Side-chain swaps in an antibody Fv against anthranilate 1,2-dioxygenase

The target is anthranilate 1,2-dioxygenase from Photorhabdus: MNRTPEFRELTLDVQWLYTLYNEFLDEGNIEQWPNFFVKDSHYRITSRENFDQNFPLSFVLCDGQKMIKDRAIALQKTVMYRRRSQCRIVSGVRLISIDDVNVYGIKACSSFAIYESLYGESSKLLVCGRSHDVIVQDDDILKFKDRVCIIDTNVIPDSMVFPI

The starting Fv is: VH: EVQLQQSGAELVKPGASVKLSCKASGYTFTNYFMHWVKQRPGRGLEWIGRIQPAFNYVKYNEKFKSKATLTVDKPSSTAYMQLSSLTSEDSAVYYCARGHGPVEPKRDYWGQGTTLTVSS VL: QAVVTQESALTTSPGETVTLTCRSSTGAVKTSNSVNWVQEKPDHLFTGLIGGSGERYPGVPARFSGSLIGNKAALTITGAQTEDEAIYFCALSRLLLKVFGGGTKLTVL

Folding the sequences together gives this model.
């Protein structure tokens, strides 16, 4: 049973990781995005269908922190004509397992929704879905070792530019 | 530049309480844990605990759970440690230290230390 | 409850390689991402050296490296210099709870 004080405190630490991660992305601090991942990490955005059937197809696949850094550099160089704001809402954070945290990590999942507001327009839902994450300790903080973002729609947004 | 400025030396009597402060500047206070560390001569370092300032979420070394209370004041970017029921074993230098986070540069930062002397 | 044990003192000479170790009472140190190394110089001057995965922090000389050796964490100074005379602490973490070792006094003669 994962109702111990240790489990509850770890859940709060995991929620802190998601809070920081989303604040940095919402504020446009893309340069810092790779620092939420360990060197031997994996980041993936895929559809519900691909995930449920174990298909390897992905809208975005970064194998290793180096590829995450390359994506961050590319995103920083992308010129967006319209000013915009994004708001990432994450909820339902729950720990699936807390096997040896220093070796296997913490398996967690969350629900997310990302809203985008173009200058002069109303806020609109950009994407929503679930994340399945493996989180490990590195130095004083928790970081992603594996992050799989599963989008609930089969209709790909015109631009899947920004990280989830 | 990141700076941690700790309060000055304290001389207190056994049985009293003291509240030590650590004023942070040069970074977003709520994005990083603040750690507290005890140093006695010949005894190395002892980690007391850490606080997450955004939510006042604290983890303590079990040894210090009944001795130390960690708090913050967000508007002043100041961390506090209250030590209660002081004894001579509490005489030490106490440091605040900002841990690492995702924001570059990846460094720890330490305060200058506060000397606490408990004497009768 | 964990006790972290380091050598109390080591002596080396300029140009030599010296290795400091850090052992946990609760078992083998199996990953470097839970290990930190900190240097204390006179007048309580603390500087972080090595973080997770054995990475040197910015500005730390290349002669410092972190690793795992057997069941222990290790800090190696390859080509020690006189300014490396200091006290070196390791810290081991689990679930973001931290335990420091007693420190190793390194003398460079």
């Amino acid at each position: 049973m994962n109702r111990t004080p240790e489990f509850r405190e770890l859940t709060l630490d995991v929620q802190w990781l998601y809070t920081l991660y989303n604040e940095f992305l919402d504020e446009g601090n893309i340069e810092q995005w790779p620092n939420f991942f360990v060197k031997d990490s994996h980041y993936r955005i895929t559809s519900r269908e691909n995930f449920d059937q174990n298909f390897p197809l992905s809208f975005v696949l970064c194998d290793g922190q180096k590829m995450i850094k390359d994506r961050a550099i590319a995103l920083q160089k992308t010129v967006m004509y319209r000013r915009r704001s994004q708001c990432r809402i994450v909820s339902g954070v729950r720990l699936i397992s807390i096997d040896d945290v220093n070796v296997y990590g913490i398996k967690a999942c969350s629900s997310f929704a990302i809203y985008e507001s173009l200058y002069g327009e109303s806020s609109k839902l950009l994407v929503c879905g679930r994340s399945h994450d493996v989180i490990v300790q590195d130095d004083d903080i928790l970081k992603f070792k594996d992050r799989v973002c599963i989008i609930d729609t089969n209709v790909i947004p015109d631009s899947m530019v920004f990280p989830i | 530049e990141v700076q941690l400025q700790q309060s000055g030396a304290e001389l207190v009597k056994p049985g009293a309480s003291v509240k030590l402060s650590c004023k942070a500047s040069g970074y977003t206070f709520t994005n990083y844990f603040m750690h507290w560390v005890k140093q006695r001569p010949g005894r190395g370092l002892e980690w007391i605990g850490r606080i997450q300032p955004a939510f006042n979420y604290v983890k303590y070394n079990e040894k210090f759970k009944s001795k130390a209370t960690l708090t913050v004041d967000k508007p002043s970017s100041t961390a506090y440690m209250q030590l209660s029921s002081l004894t001579s074993e509490d005489s030490a230098v106490y440091y605040c230290a900002r841990g690492h986070g995702p924001v570059e540069p990846k460094r720890d930062y330490w305060g200058q230390g506060t000397t606490l002397t408990v004497s009768s | 409850q964990a006790v972290v044990t380091q050598e109390s003192a080591l002596t080396t000479s300029p140009g030599e390689t010296v290795t400091l170790t850090c052992r946990s009472s609760t078992g083998a140190v199996k990953t470097s991402n839970s290990v930190n190394w900190v240097q204390e110089k006179p007048d309580h001057l603390f500087t972080g050296l090595i973080g997770g995965s054995g990475e040197r922090y910015p500005g730390v000389p290349a002669r410092f490296s972190g690793s795992l050796i057997g069941n222990k964490a290790a800090l190696t100074i390859t080509g020690a210099q006189t300014e490396d005379e200091a006290i070196y602490f390791c810290a081991l973490s689990r679930l973001l709870l931290k335990v420091f070792g007693g420190g190793t006094k390194l003398t460079v003669l």

All structures and binding effects described here are computed rather than measured.

The first mutant combines G to L at position H:99, in CDR-H3, with L to P at position L:96, in CDR-L3 (H: and L: mark the sequentially numbered heavy and light chains; target residues have no prefix). H:G99 only grazes D140, while L:L96 lies against D13, Q137, D140, I141 and L142 and makes a backbone hydrogen bond to Q137. The modelled interface deteriorates sharply, so the starting design remains the template, the design on which further swaps are made. No reliable pose emerges. Proline may disrupt the backbone bond, or the new leucine may crowd D140, but their effects cannot be separated.

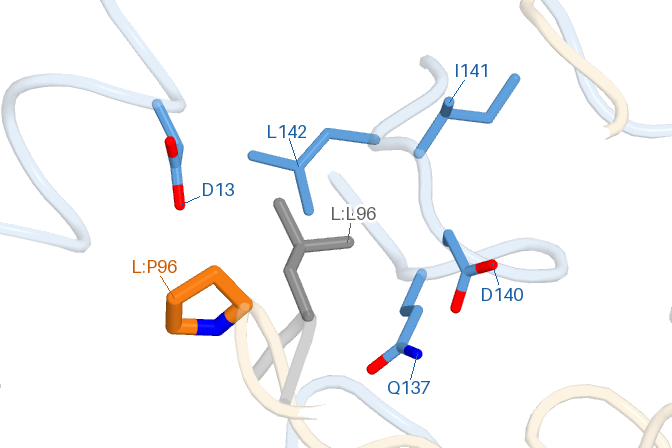
L to P at position L:96 near D13, Q137, D140, I141 and L142, with the old side chain gray, the new one orange and target residues blue. Throughout, dashed lines are the polar contacts of just the one model drawn; a bond that most other predictions lack is treated as absent in the text.

In CDR-H2, A to K at position H:54 replaces a residue with no lasting target contact. This mutant is predicted to bind better and becomes the template. The lysine rests against E23 and F24 and forms a salt bridge with E27. Its length probably lets it reach an acidic helical surface that alanine cannot, bringing a complementary charge with it.

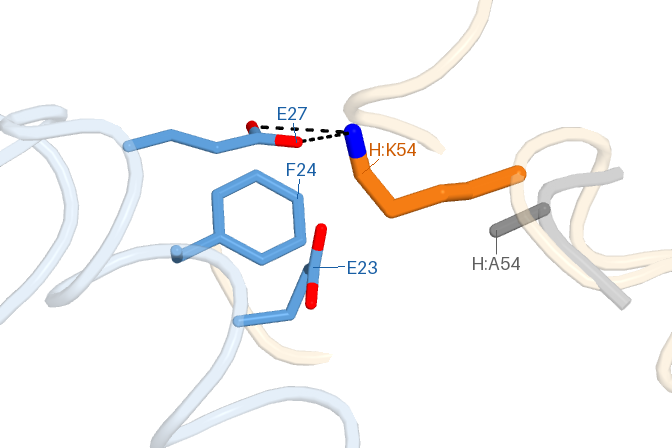
A to K at position H:54 beside E23, F24 and E27, with the old binder superimposed on the new pose.

The swap of K to E at position L:98 reverses the charge of a CDR-L3 residue that forms a salt bridge with D140. The modelled interaction gets much weaker, and the template keeps its lysine. Glutamate still lies against D140, so the likely cost is that an attraction to this target loop turns into repulsion between carboxylates.

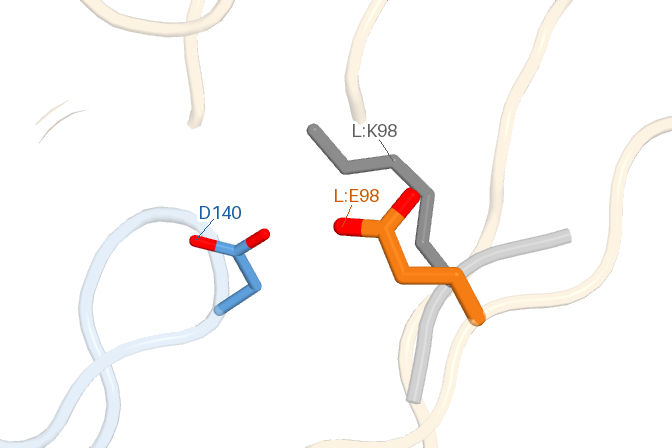
K to E at position L:98, shown with D140.

Next comes R to N at position H:50, where the CDR-H2 arginine hydrogen-bonds to the backbone of D140. Predicted binding is about the same, and the template stands. The shorter asparagine has no persistent contact with the target, which suggests that the arginine's bond contributes little overall.

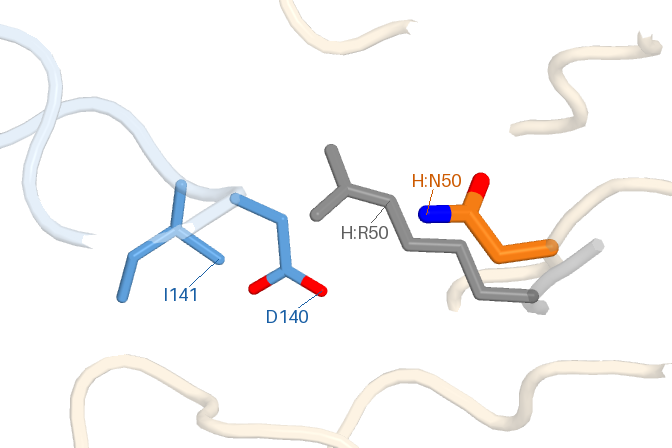
R to N at position H:50, shown with D140 and I141.

Also in CDR-H2, K to H at position H:59 alters a residue that makes salt bridges with E9 and D13. The mutant is predicted to bind worse and is set aside. Histidine offers only a hydrogen bond to D13. Elsewhere, H:Q52 leaves L20, while H:R50 settles against D140 and H:K54 pairs with E23. A shorter, mostly neutral side chain seems a poor substitute for lysine against this acidic helix.

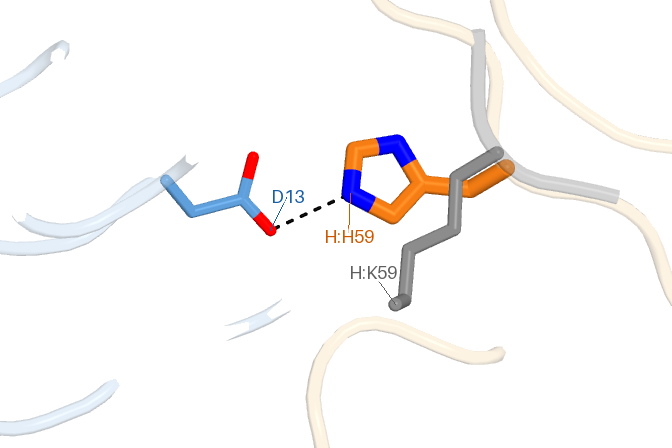
K to H at position H:59 beside D13, with the old binder superimposed on the new pose.

In CDR-L2, G to I at position L:52 adds a branched side chain where glycine makes a backbone hydrogen bond to D139. The modelled interface neither improves nor deteriorates, and the swap is not kept. Isoleucine contacts D138, D139 and I141. Salt bridges appear between H:R50 and D140 and between H:K54 and E23, and H:K59 leans on D13, but H:Q52 loses L20. These gains may simply offset the lost hydrogen bond and packing.

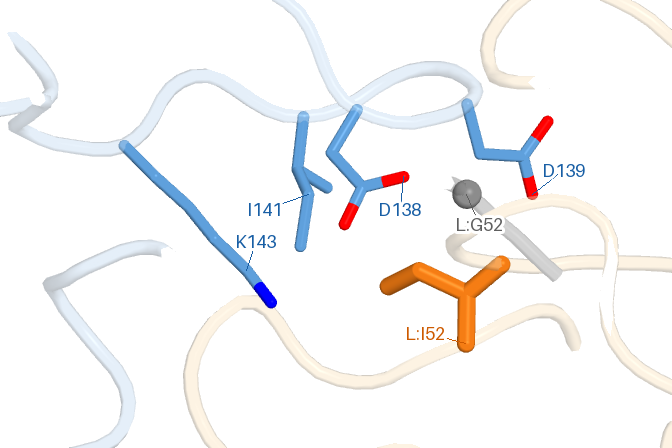
G to I at position L:52 among D138, D139, I141 and K143.

Another mutant pairs H to Y at position H:100, in CDR-H3, with R to V at position L:94, in CDR-L3. The histidine sits against D139, and the arginine just brushes Q137. The modelled interaction holds steady, leaving the template unchanged. Tyrosine stays against D139 and adds a hydrogen bond, while valine remains at the margin of Q137. That bond may be balanced by changes nearby: L:E55 approaches the like-charged D139, L:T31 loses N102, and L:N33 loses its backbone bond with D139.

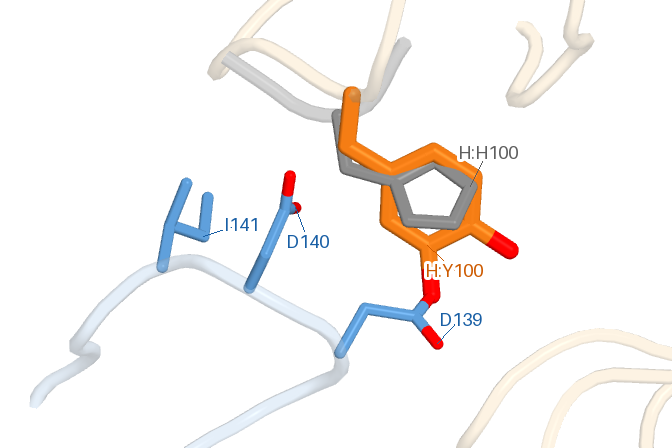
H to Y at position H:100, with D139, D140 and I141.

With E to L at position L:55, a hydrophobic residue replaces the CDR-L2 glutamate that forms a salt bridge with K39. Predicted binding hardly moves, and the template retains glutamate. Leucine finds no stable partner, so the bridge appears dispensable, as ion pairs exposed to water often are.

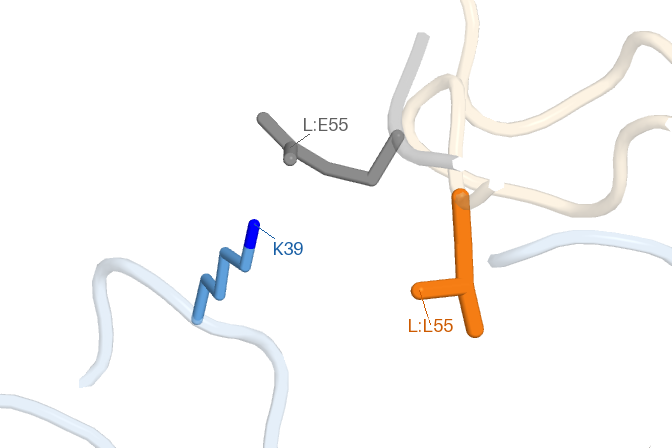
E to L at position L:55, shown with K39.

R to N at position H:50 now returns alongside K to A at position L:98. In the template, the arginine bonds to the backbone of D140 and the lysine pairs with its carboxylate. This mutant is predicted to bind far worse and is discarded. Asparagine only skims D140 and alanine makes no regular contact, although H:K54 gains L20. Because the H:50 swap is neutral alone, losing L:K98 is the likelier cause. Together with the glutamate result, this suggests that D140 needs a positive partner here, and that merely avoiding repulsion is insufficient.

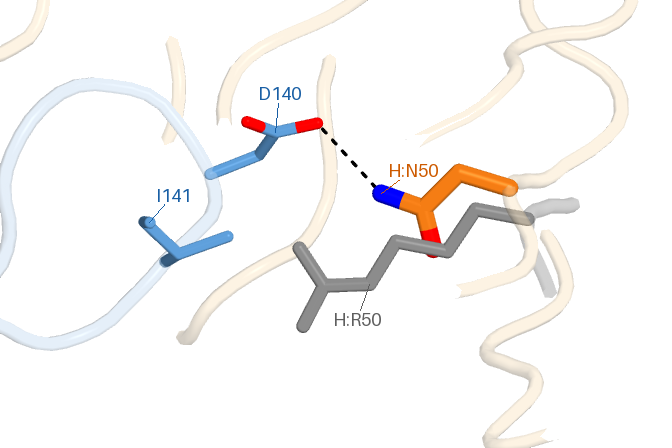
R to N at position H:50 in the double mutant, near D140 and I141.

On the light chain, K to L at position L:30, in CDR-L1, is combined with S to F at position L:93, in CDR-L3. The lysine has only glancing contact with D100, as does the serine with Q137 and D139. The modelled interaction is about as strong as before, and neither swap is carried forward. Leucine meets N102, and phenylalanine covers Q137, D139 and D140. H:F33 gains D140 and L:S32 engages N102, but H:Q52 loses L20, L:T31 loses N102, and the backbone bond between L:N33 and D139 disappears. The swaps seem to redistribute contacts without net benefit.

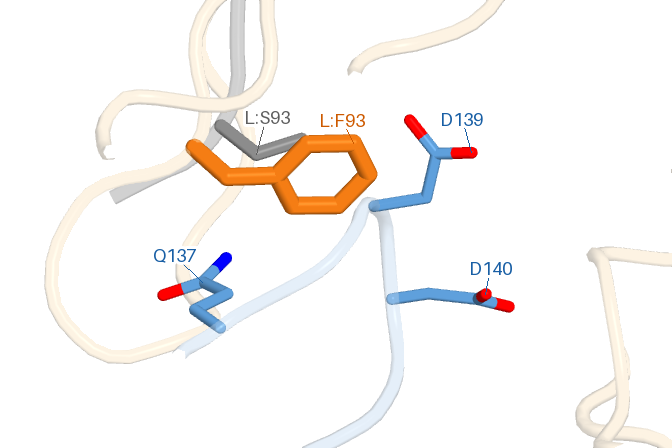
S to F at position L:93, with Q137, D139 and D140.

In CDR-H3, P to Y at position H:102 changes a residue that rests on F36. The modelled interface improves, making this mutant the template. Tyrosine fits against L17, N35 and F36 on the target's helices and I141 and L142 on a strand. It hydrogen-bonds to the backbone of L142, its own backbone bonds to N35, and H:K59 gains packing against D13. The large ring probably fills space that proline leaves open, while its hydroxyl suits an available backbone group.

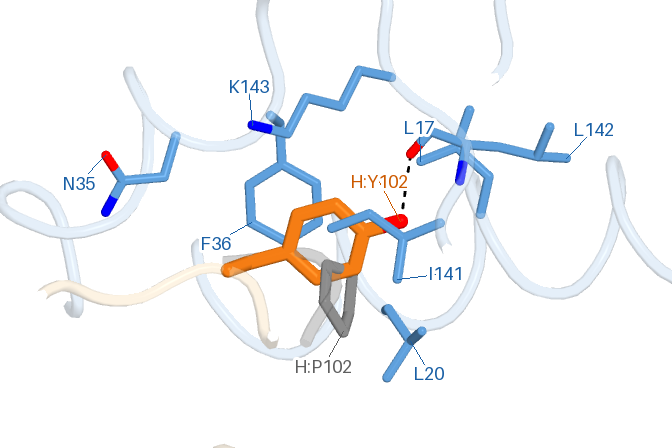
P to Y at position H:102 among L17, L20, N35, F36, I141, L142 and K143.

The swap of K to G at position L:30 removes a side chain that, in the current template, forms a salt bridge with D100 and touches V103. The mutant is predicted to bind about equally well, and the lysine stays. Glycine makes no sustained contact, and the links from L:T31 to N102, L:N33 to D139 and L:R94 to E6 are lost. New interactions of H:K106 and L:S34 with D139 may compensate. As with leucine earlier, the result suggests that little depends on this side chain.

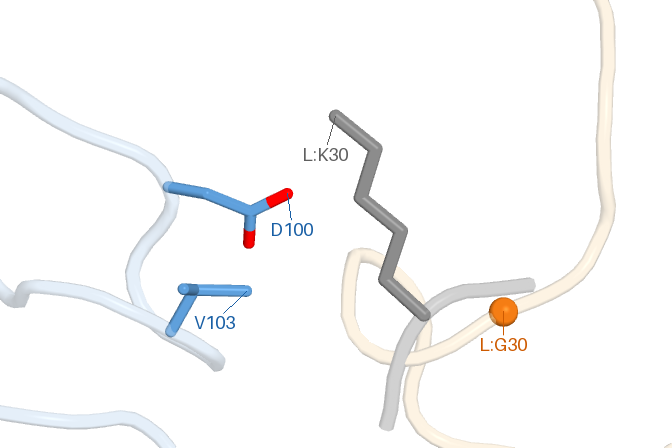
K to G at position L:30, shown with D100 and V103.

A further mutant joins N to W at position H:31, in CDR-H1, with L to K at position L:97, in CDR-L3. The asparagine scarcely reaches F24, and the leucine has no consistent target contact. The modelled interaction gets stronger, and both swaps enter the template. Tryptophan lies across F24, N29 and Q32, and lysine forms a salt bridge with E9, although H:Y102 loses its packing with L142 and H:V103 with Q32. Aromatic burial and charge pairing are both plausible reasons, and neither swap is tested alone.

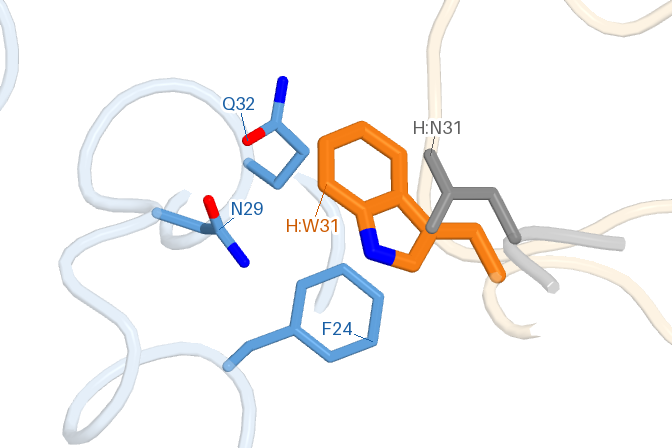
N to W at position H:31 beside F24, N29 and Q32.

Back in CDR-H2, Q to F at position H:52 places an aromatic ring where glutamine contacts L20. There is no appreciable change in predicted binding, so the template keeps glutamine. Phenylalanine also contacts L20, while H:Y57 loses its packing against D13. The contacts do not make clear why a more hydrophobic partner for L20 brings no gain.

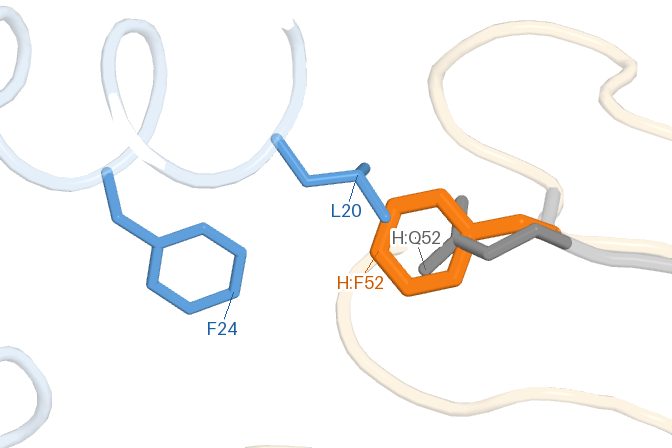
Q to F at position H:52, shown with L20 and F24.

The best design overall carries H:W31, H:K54, H:Y102 and L:K97. Its interface is modelled with confidence, and it is predicted to bind far better than the starting Fv.

Its sequence is: VH: EVQLQQSGAELVKPGASVKLSCKASGYTFTWYFMHWVKQRPGRGLEWIGRIQPKFNYVKYNEKFKSKATLTVDKPSSTAYMQLSSLTSEDSAVYYCARGHGYVEPKRDYWGQGTTLTVSS VL: QAVVTQESALTTSPGETVTLTCRSSTGAVKTSNSVNWVQEKPDHLFTGLIGGSGERYPGVPARFSGSLIGNKAALTITGAQTEDEAIYFCALSRLLKKVFGGGTKLTVL

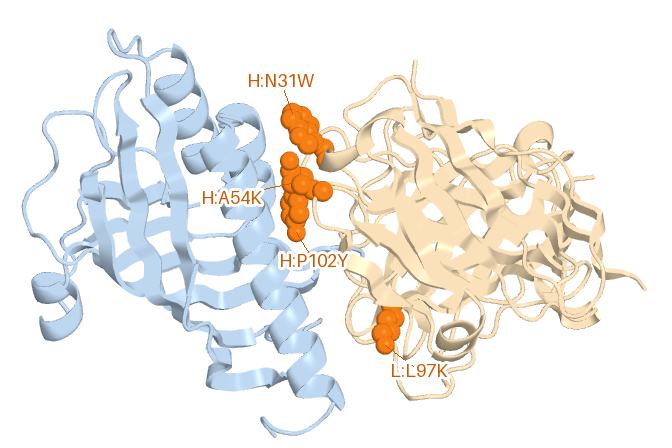
The final complex, with the target pale blue, the binder pale orange and side chains that differ from the start as orange spheres.

Against this target, the predictions favor long, positively charged side chains facing its acidic helices and loop. The clearest cases are L:K98 at D140, H:K59 at E9 and D13, and H:K54 at E27. They also favor an aromatic residue able to hydrogen-bond at H:102, where tyrosine lies among L17, F36 and I141. H:W31 on F24 and L:K97 at E9 fit the same pattern, though they are supported only as a pair.

Not every contact matters equally: the salt bridges of L:K30 and L:E55 can go at little predicted cost, and extra bulk at L:52, L:93, H:52 or H:100 brings no net gain in the mutants examined. The predictions argue against removing or reversing the charge at L:98 and against histidine at H:59. They also favor keeping glycine at H:99 together with the well-packed leucine at L:96, and avoiding their joint replacement by leucine and proline.